The target was a type II toxin-antitoxin system HicA family toxin from Bacteroidota.

Target sequence: MAAFKPIKTKCFIAFLKYKKCVEKRSKGSHHQYKCPGCWRTITIRPKDKNIPPLHVMTNLKSMGVSMADFKAWADKNC

Starting minibinder sequence: HEGGEETEEDAAQQAREERALRRVFREYYRLRKTFSSREILRRIRRLLRRLIREGRLDPDMARIFLEYLTIQLAEEENQ

In silico complex, binder last:
Amino acid sequence: MAAFKPIKTKCFIAFLKYKKCVEKRSKGSHHQYKCPGCWRTITIRPKDKNIPPLHVMTNLKSMGVSMADFKAWADKNC
Amino acid sequence: HEGGEETEEDAAQQAREERALRRVFREYYRLRKTFSSREILRRIRRLLRRLIREGRLDPDMARIFLEYLTIQLAEEENQ
Repeated sequence: MAAFKPIKTKCFIAFLKYKKCVEKRSKGSHHQYKCPGCWRTITIRPKDKNIPPLHVMTNLKSMGVSMADFKAWADKNC
Repeated sequence: HEGGEETEEDAAQQAREERALRRVFREYYRLRKTFSSREILRRIRRLLRRLIREGRLDPDMARIFLEYLTIQLAEEENQ
């Protein structure tokens, strides 16, 4: 289903920390991050090498962050 | 809903949007077999506008998809 170049999980976790998200208590294979101003927690599977493009988009929307801003940051930090 | 963090309507809306996005990804895969980047963008924009008009996709989500697709196609052209 994913048509796009994958985004590395480590890269997205670093971005969450950059945006001041804090990790909540983990539940098994899933880690949850609470981001400022976000109506829901962001769930990450840290053992997955990549995050599906669909989830990258839904996470960024929930965080109120544009894809362009994420990519600009990622180009310099990942 | 103290225990859930989300309402039943919020979950239904998210599922609806995910189905719409999966439809758009599928269409992209079909188009990339035949069309140039410019034509792919034109056709995907048309599909996204239709999904928004039908209430099946949030305009903010459509914008994020277009940003992602535009970046992806530009990178592929430079490879």

Every structure and every verdict on binding here came from computation rather than experiment.

## Design 1: positions 14, 67 and 69

The mutations p.Gln14Ile, p.Glu67Val and p.Leu69Gly together lowered predicted affinity, so the starting binder remained the template for further changes. In helix 1, Ile14 gained packing against target Trp39 and Arg40. In helix 3, Val67 touched target Met67 and Ala68 but lacked glutamate's hydrogen bond to the Met67 backbone, while Gly69 gave up most of leucine's contact with target Phe4. These losses, perhaps compounded by glycine's tendency to loosen helices, probably outweighed the gain.

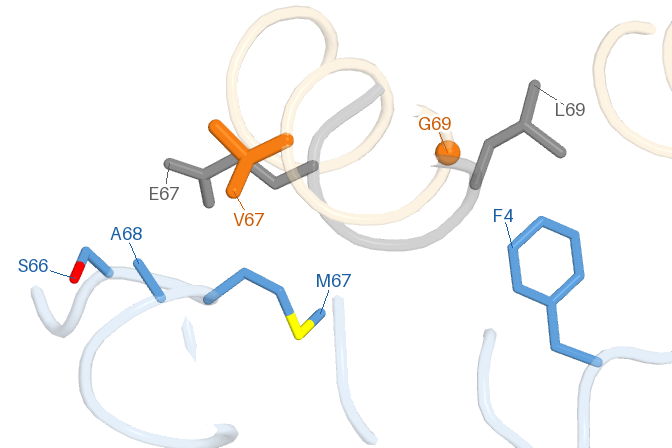
Mutations p.Glu67Val and p.Leu69Gly, with old side chains gray, new ones orange, and target Phe4, Ser66, Met67 and Ala68 blue. These views use one predicted model apiece and draw its polar contacts as dashes; the text counts only contacts that most of the models share.

## Design 2: position 29

With p.Tyr29Ala, the design ranked higher and became the template. The helix 1 tyrosine had rested against target Ala3. Alanine made no lasting contact, but binder Arg32 now reached Ala3, suggesting that removing the bulky ring let the target's N-terminal segment settle differently.

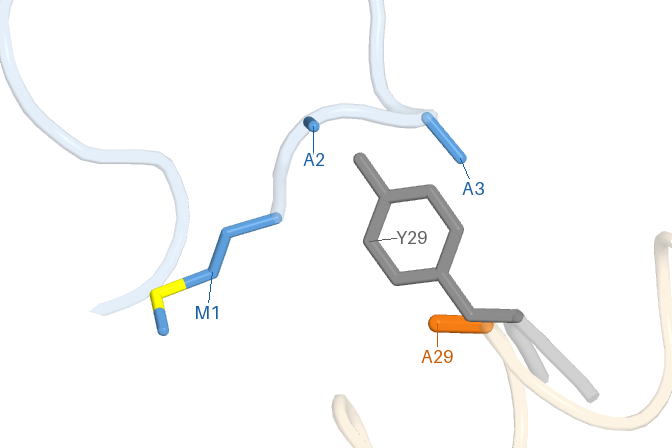
Mutation p.Tyr29Ala with target Met1, Ala2 and Ala3.

## Design 3: positions 10 and 58

Combining p.Asp10Glu with p.Asp58Ser gave higher predicted affinity, and both were kept. Either acid at position 10 lay against target Trp39. In the binder's loop, Ser58 only grazed target Lys61, where aspartate had formed a salt bridge. Binder Glu6, Phe25 and Arg32 also lost contact with target Trp39, Met1 and Ala3, respectively, so the contacts did not explain the improvement.

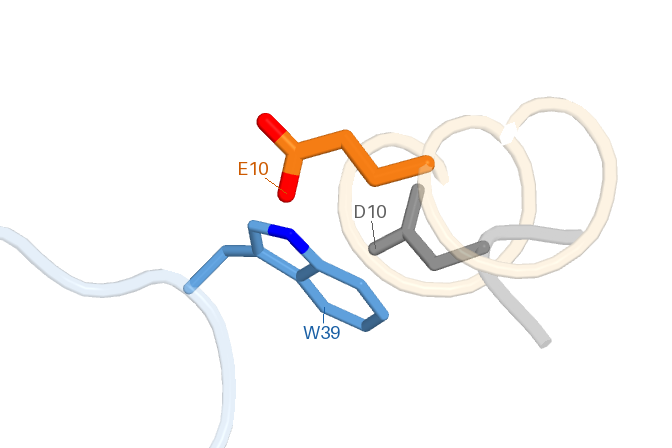
Mutation p.Asp10Glu with target Trp39.

## Design 4: positions 65 and 72

The helix 3 pair p.Phe65Lys and p.Gln72Glu ranked far lower and was discarded. In the template, Phe65 lay against target Phe4 and Met57, while Gln72 touched Phe4 and hydrogen-bonded to the target's Lys5 backbone. The variant could not be placed reliably on the target. Bringing charges into a largely nonpolar patch was a plausible cause, although the two effects could not be separated.

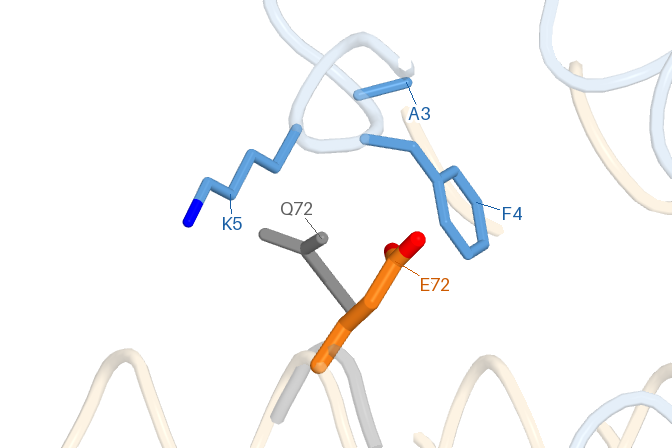
Mutation p.Gln72Glu, overlaid on the earlier design's pose, with target Ala3, Phe4 and Lys5.

## Design 5: position 14

After p.Gln14Leu, predicted affinity was higher, making this the new template. Glutamine had touched target Trp39 and hydrogen-bonded to Arg40. Leucine instead packed against both and reached target Thr58, and binder Arg32 regained target Ala3. Covering the indole ring and the arginine's aliphatic stem was apparently worth more than the hydrogen bond. Isoleucine had made similar contacts in design 1, where the accompanying mutations may have masked a benefit.

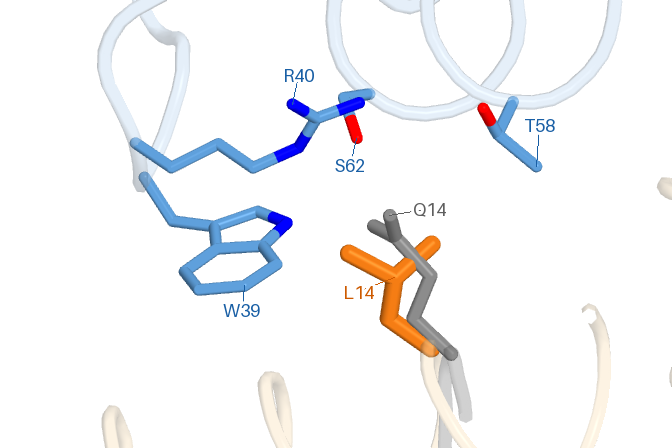
Mutation p.Gln14Leu with target Trp39, Arg40, Thr58 and Ser62.

## Design 6: positions 25, 60 and 76

A design carrying p.Phe25Leu, p.Asp60Ser and p.Glu76Ala ranked about level with the template and was not adopted. From helix 1, Phe25 had spanned target Phe4, Pro53, Leu54 and Met57, whereas leucine reached only Phe4. The helix 3 sites were peripheral: position 60 skimmed target Lys61 either way, and position 76 lost a faint contact with target Ala3. The reduced packing either cost little or was offset.

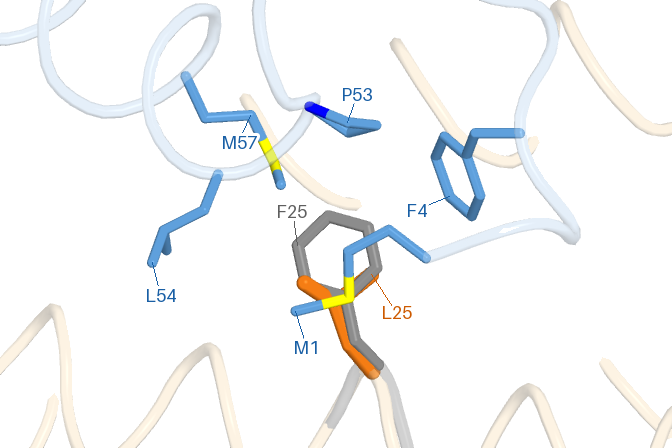
Mutation p.Phe25Leu with target Phe4, Pro53, Leu54 and Met57.

## Design 7: position 72

On its own, p.Gln72Ala left predicted affinity essentially unchanged, and the template kept glutamine. Alanine still touched target Phe4 but could not hydrogen-bond to the Lys5 backbone, while binder Tyr68 picked up target Val56. The bond may have offered little net benefit, as is common when water can satisfy the same groups.

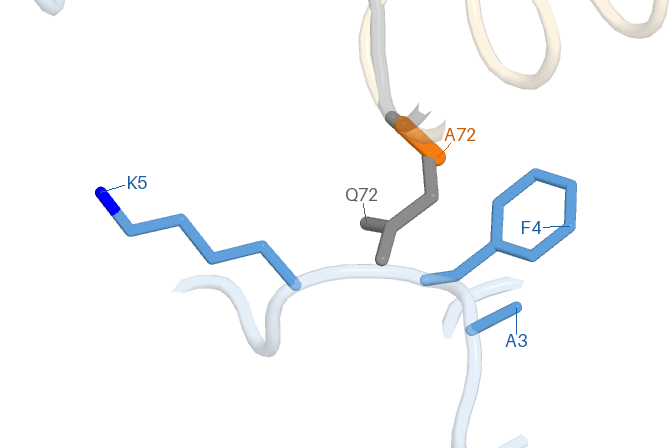
Mutation p.Gln72Ala with target Ala3, Phe4 and Lys5.

## Design 8: position 63

The charge reversal p.Arg63Glu made no appreciable difference to the ranking and was not retained. Neither side chain at this helix 3 site engaged the target consistently, which probably explained the tolerance. Binder Tyr68 again gained target Val56 without evident benefit.

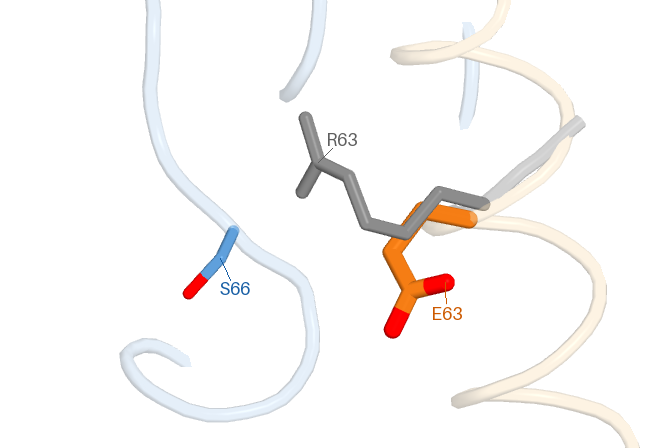
Mutation p.Arg63Glu with target Ser66.

## Design 9: position 17

With p.Glu17Asp, predicted affinity held steady and the template stood. Although shorter by one methylene group, aspartate preserved the salt bridge from helix 1 to target Lys61, so either acid seemed able to reach the flexible lysine. Binder Leu21 also gained contact with target Met57.

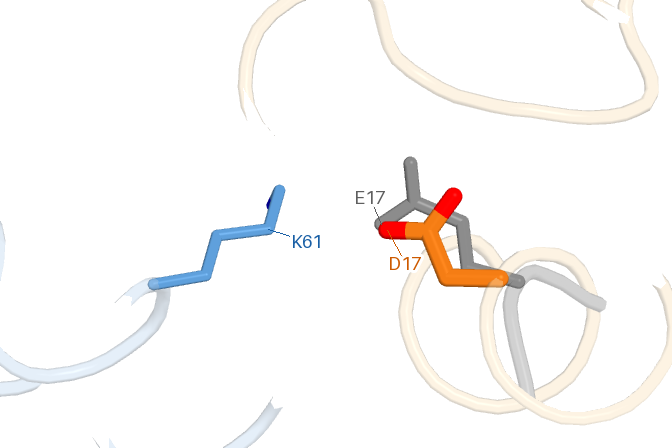
Mutation p.Glu17Asp with target Lys61.

## Design 10: position 64

Introducing p.Ile64Trp made predicted affinity much lower, and isoleucine stayed. From helix 3, it had fitted against target Met57, Lys61 and Met67, and tryptophan added Leu60, Val65 and Ser66. However, binder Glu67 lost its hydrogen bonds to the target backbone at Met67 and Ala68, as did binder Tyr68 at Lys5. The large indole probably displaced the helix, gaining local contact at its neighbours' expense.

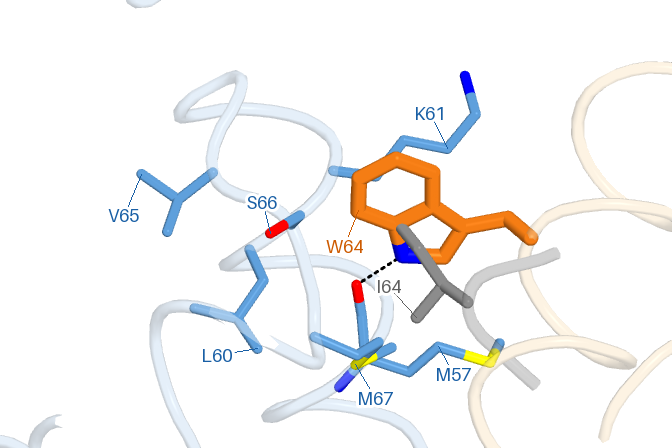
Mutation p.Ile64Trp with target Met57, Leu60, Lys61, Val65, Ser66 and Met67.

## Design 11: position 61

The p.Met61Leu design ranked alongside the template and did not replace it. Like methionine, leucine at this helix 3 site met target Met57, Thr58 and Lys61, as might be expected of a similarly sized hydrophobic residue. Binder Leu21 again reached target Met57.

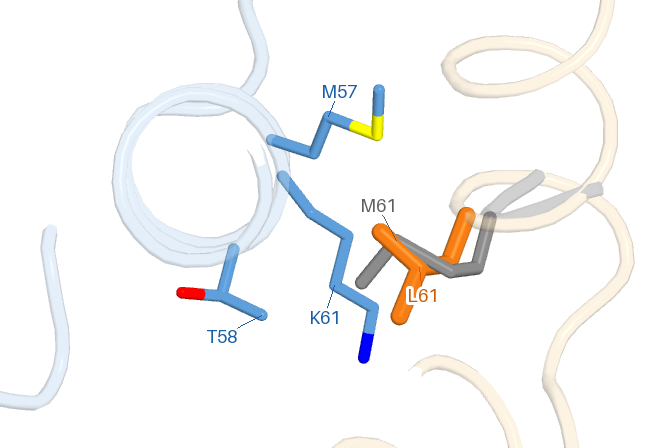
Mutation p.Met61Leu with target Met57, Thr58 and Lys61.

## Design 12: position 10

The reversion p.Glu10Asp gave about the same predicted affinity, so glutamate remained. Both acids leaned on target Trp39. Their equivalence hinted that the gain in design 3 had come from p.Asp58Ser, although the template had since changed.

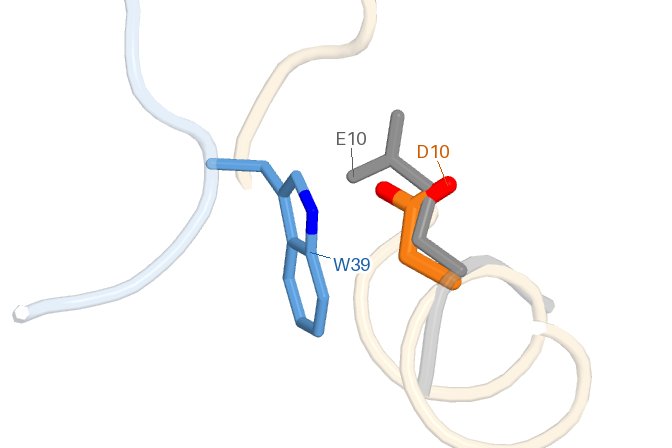
Mutation p.Glu10Asp with target Trp39.

## Design 13: position 61

Substituting p.Met61Gln left the ranking much as it was, and the template was unchanged. Glutamine kept the contacts with target Thr58 and Lys61 but exchanged packing against Met57 for a hydrogen bond to its backbone. Binder Leu21's neighbour Glu18 gained target Leu54. Position 61 appeared to accept a polar group that could find a partner.

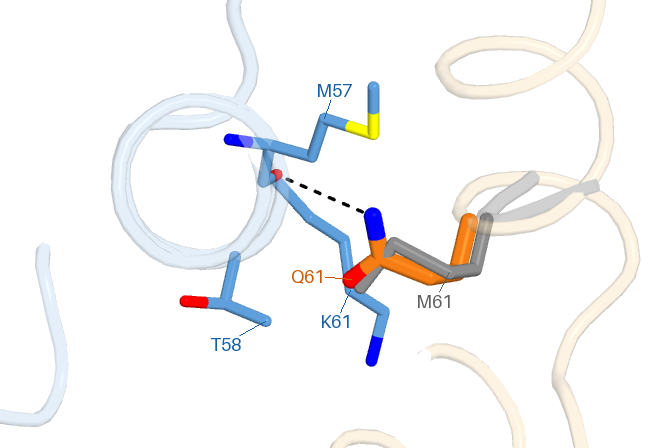
Mutation p.Met61Gln with target Met57, Thr58 and Lys61.

## Design 14: positions 61 and 68

Together, p.Met61Trp and p.Tyr68Phe ranked far lower, and neither was kept. Both residues retained their packing partners, but Phe68, lacking the hydroxyl, lost the hydrogen bond to the target's Lys5 backbone. Binder Glu17 also lost its salt bridge to target Lys61, and binder Ile64 parted from target Met57 and Met67. Crowding by tryptophan, the missing bond or both could have been responsible.

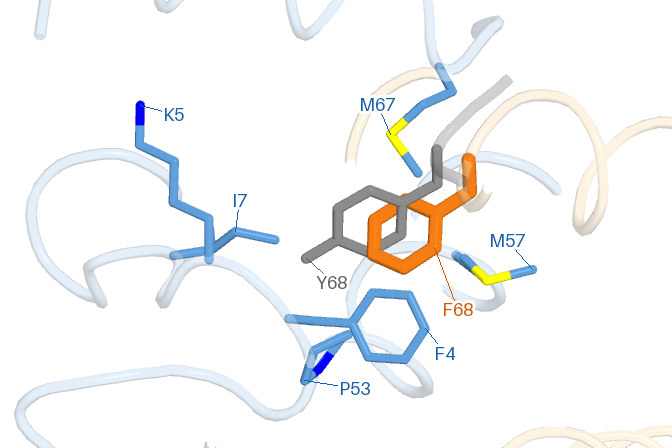
Mutation p.Tyr68Phe with target Phe4, Lys5, Ile7, Pro53, Met57 and Met67.

## Design 15: positions 17, 60 and 61

When p.Glu17Asp, p.Asp60Ser and p.Met61Leu were combined, predicted affinity was higher, and all three entered the template. Asp17 maintained the salt bridge to target Lys61, Ser60 still only brushed that lysine, and Leu61 kept methionine's partners. Binder Leu21 gained target Met57, while binder Tyr68 lost target Pro53. Each mutation had earlier appeared in a neutral design, so small effects may have added up, but the contacts offered no clear explanation.

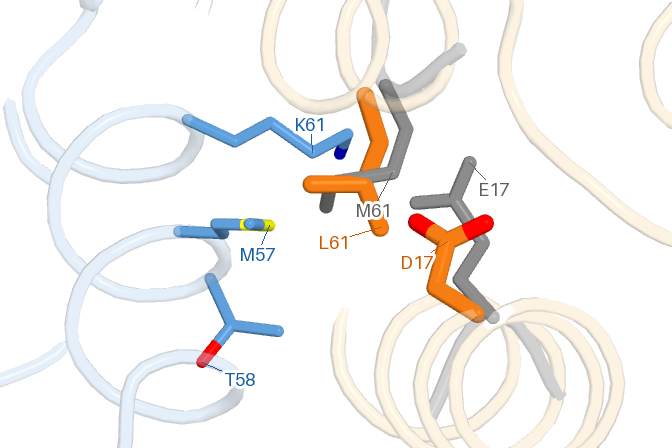
Mutations p.Met61Leu and p.Glu17Asp with target Met57, Thr58 and Lys61.

## Design 16: positions 14 and 69

Pairing p.Leu14Ala with p.Leu69Val produced a lower-ranking design, which was set aside. Where leucine had covered target Trp39, Arg40 and Thr58, Ala14 scarcely reached Arg40. Val69 lost target Phe4, as did binder Phe25 and Tyr28, the latter also losing Ala3. The smaller side chains probably left both hydrophobic patches underfilled, though their individual costs were unresolved.

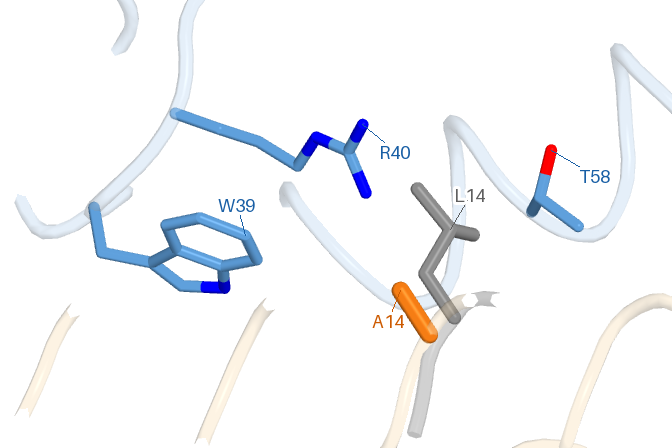
Mutation p.Leu14Ala with target Trp39, Arg40 and Thr58.

## Design 17: position 25

Tested alone, p.Phe25Leu yielded similar predicted affinity and was not carried forward. Leucine held target Phe4 and Leu54 but lost Pro53 and Met57. Binder Tyr68 regained Pro53, perhaps compensating for the missing ring.

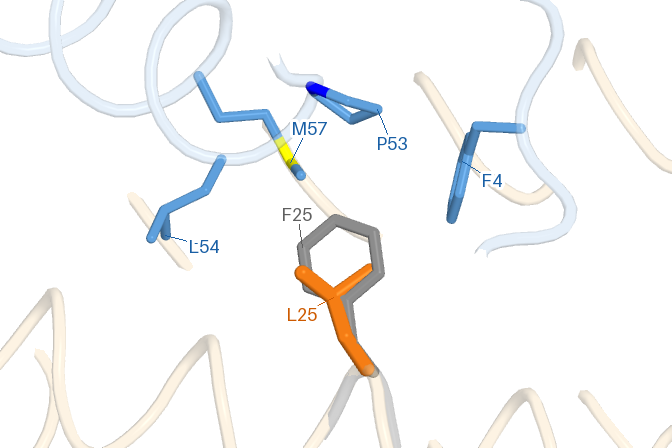
Mutation p.Phe25Leu with target Phe4, Pro53, Leu54 and Met57.

## The resulting binder

Design 15 was the best overall and ranked far higher than the start. It carried p.Asp10Glu, p.Gln14Leu, p.Glu17Asp, p.Tyr29Ala, p.Asp58Ser, p.Asp60Ser and p.Met61Leu, and its interface was predicted with confidence.

Final sequence: HEGGEETEEEAAQLARDERALRRVFREYARLRKTFSSREILRRIRRLLRRLIREGRLSPSLARIFLEYLTIQLAEEENQ

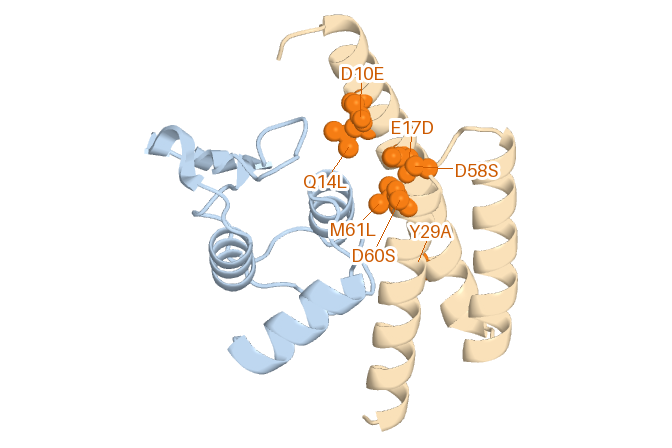
The final complex, with the target pale blue, the binder pale orange and side chains that differ from the start as orange spheres.

The predictions favored a largely hydrophobic face built from binder helices 1 and 3. On helix 1, leucine at position 14 suited target Trp39, Arg40 and Thr58, and either acid at 17 paired with target Lys61. Binder Leu21 and phenylalanine or leucine at 25 covered the area around target Leu54, while alanine was preferred to tyrosine at 29.

On helix 3, the favored designs retained Ile64, Phe65, Tyr68 and Leu69 over target Phe4, Met57 and Met67, with binder Glu67 and Tyr68 hydrogen-bonding to the target backbone. Position 61 accepted medium-sized methionine, leucine or glutamine. The binder's Gln72 hydrogen bond and Asp58 salt bridge appeared dispensable.

The predictions disfavored tryptophan at binder position 64. They also disfavored combinations that shortened Leu69 along with Leu14 or Glu67, placed charges at 65 and 72, or paired tryptophan at 61 with loss of the Tyr68 hydroxyl.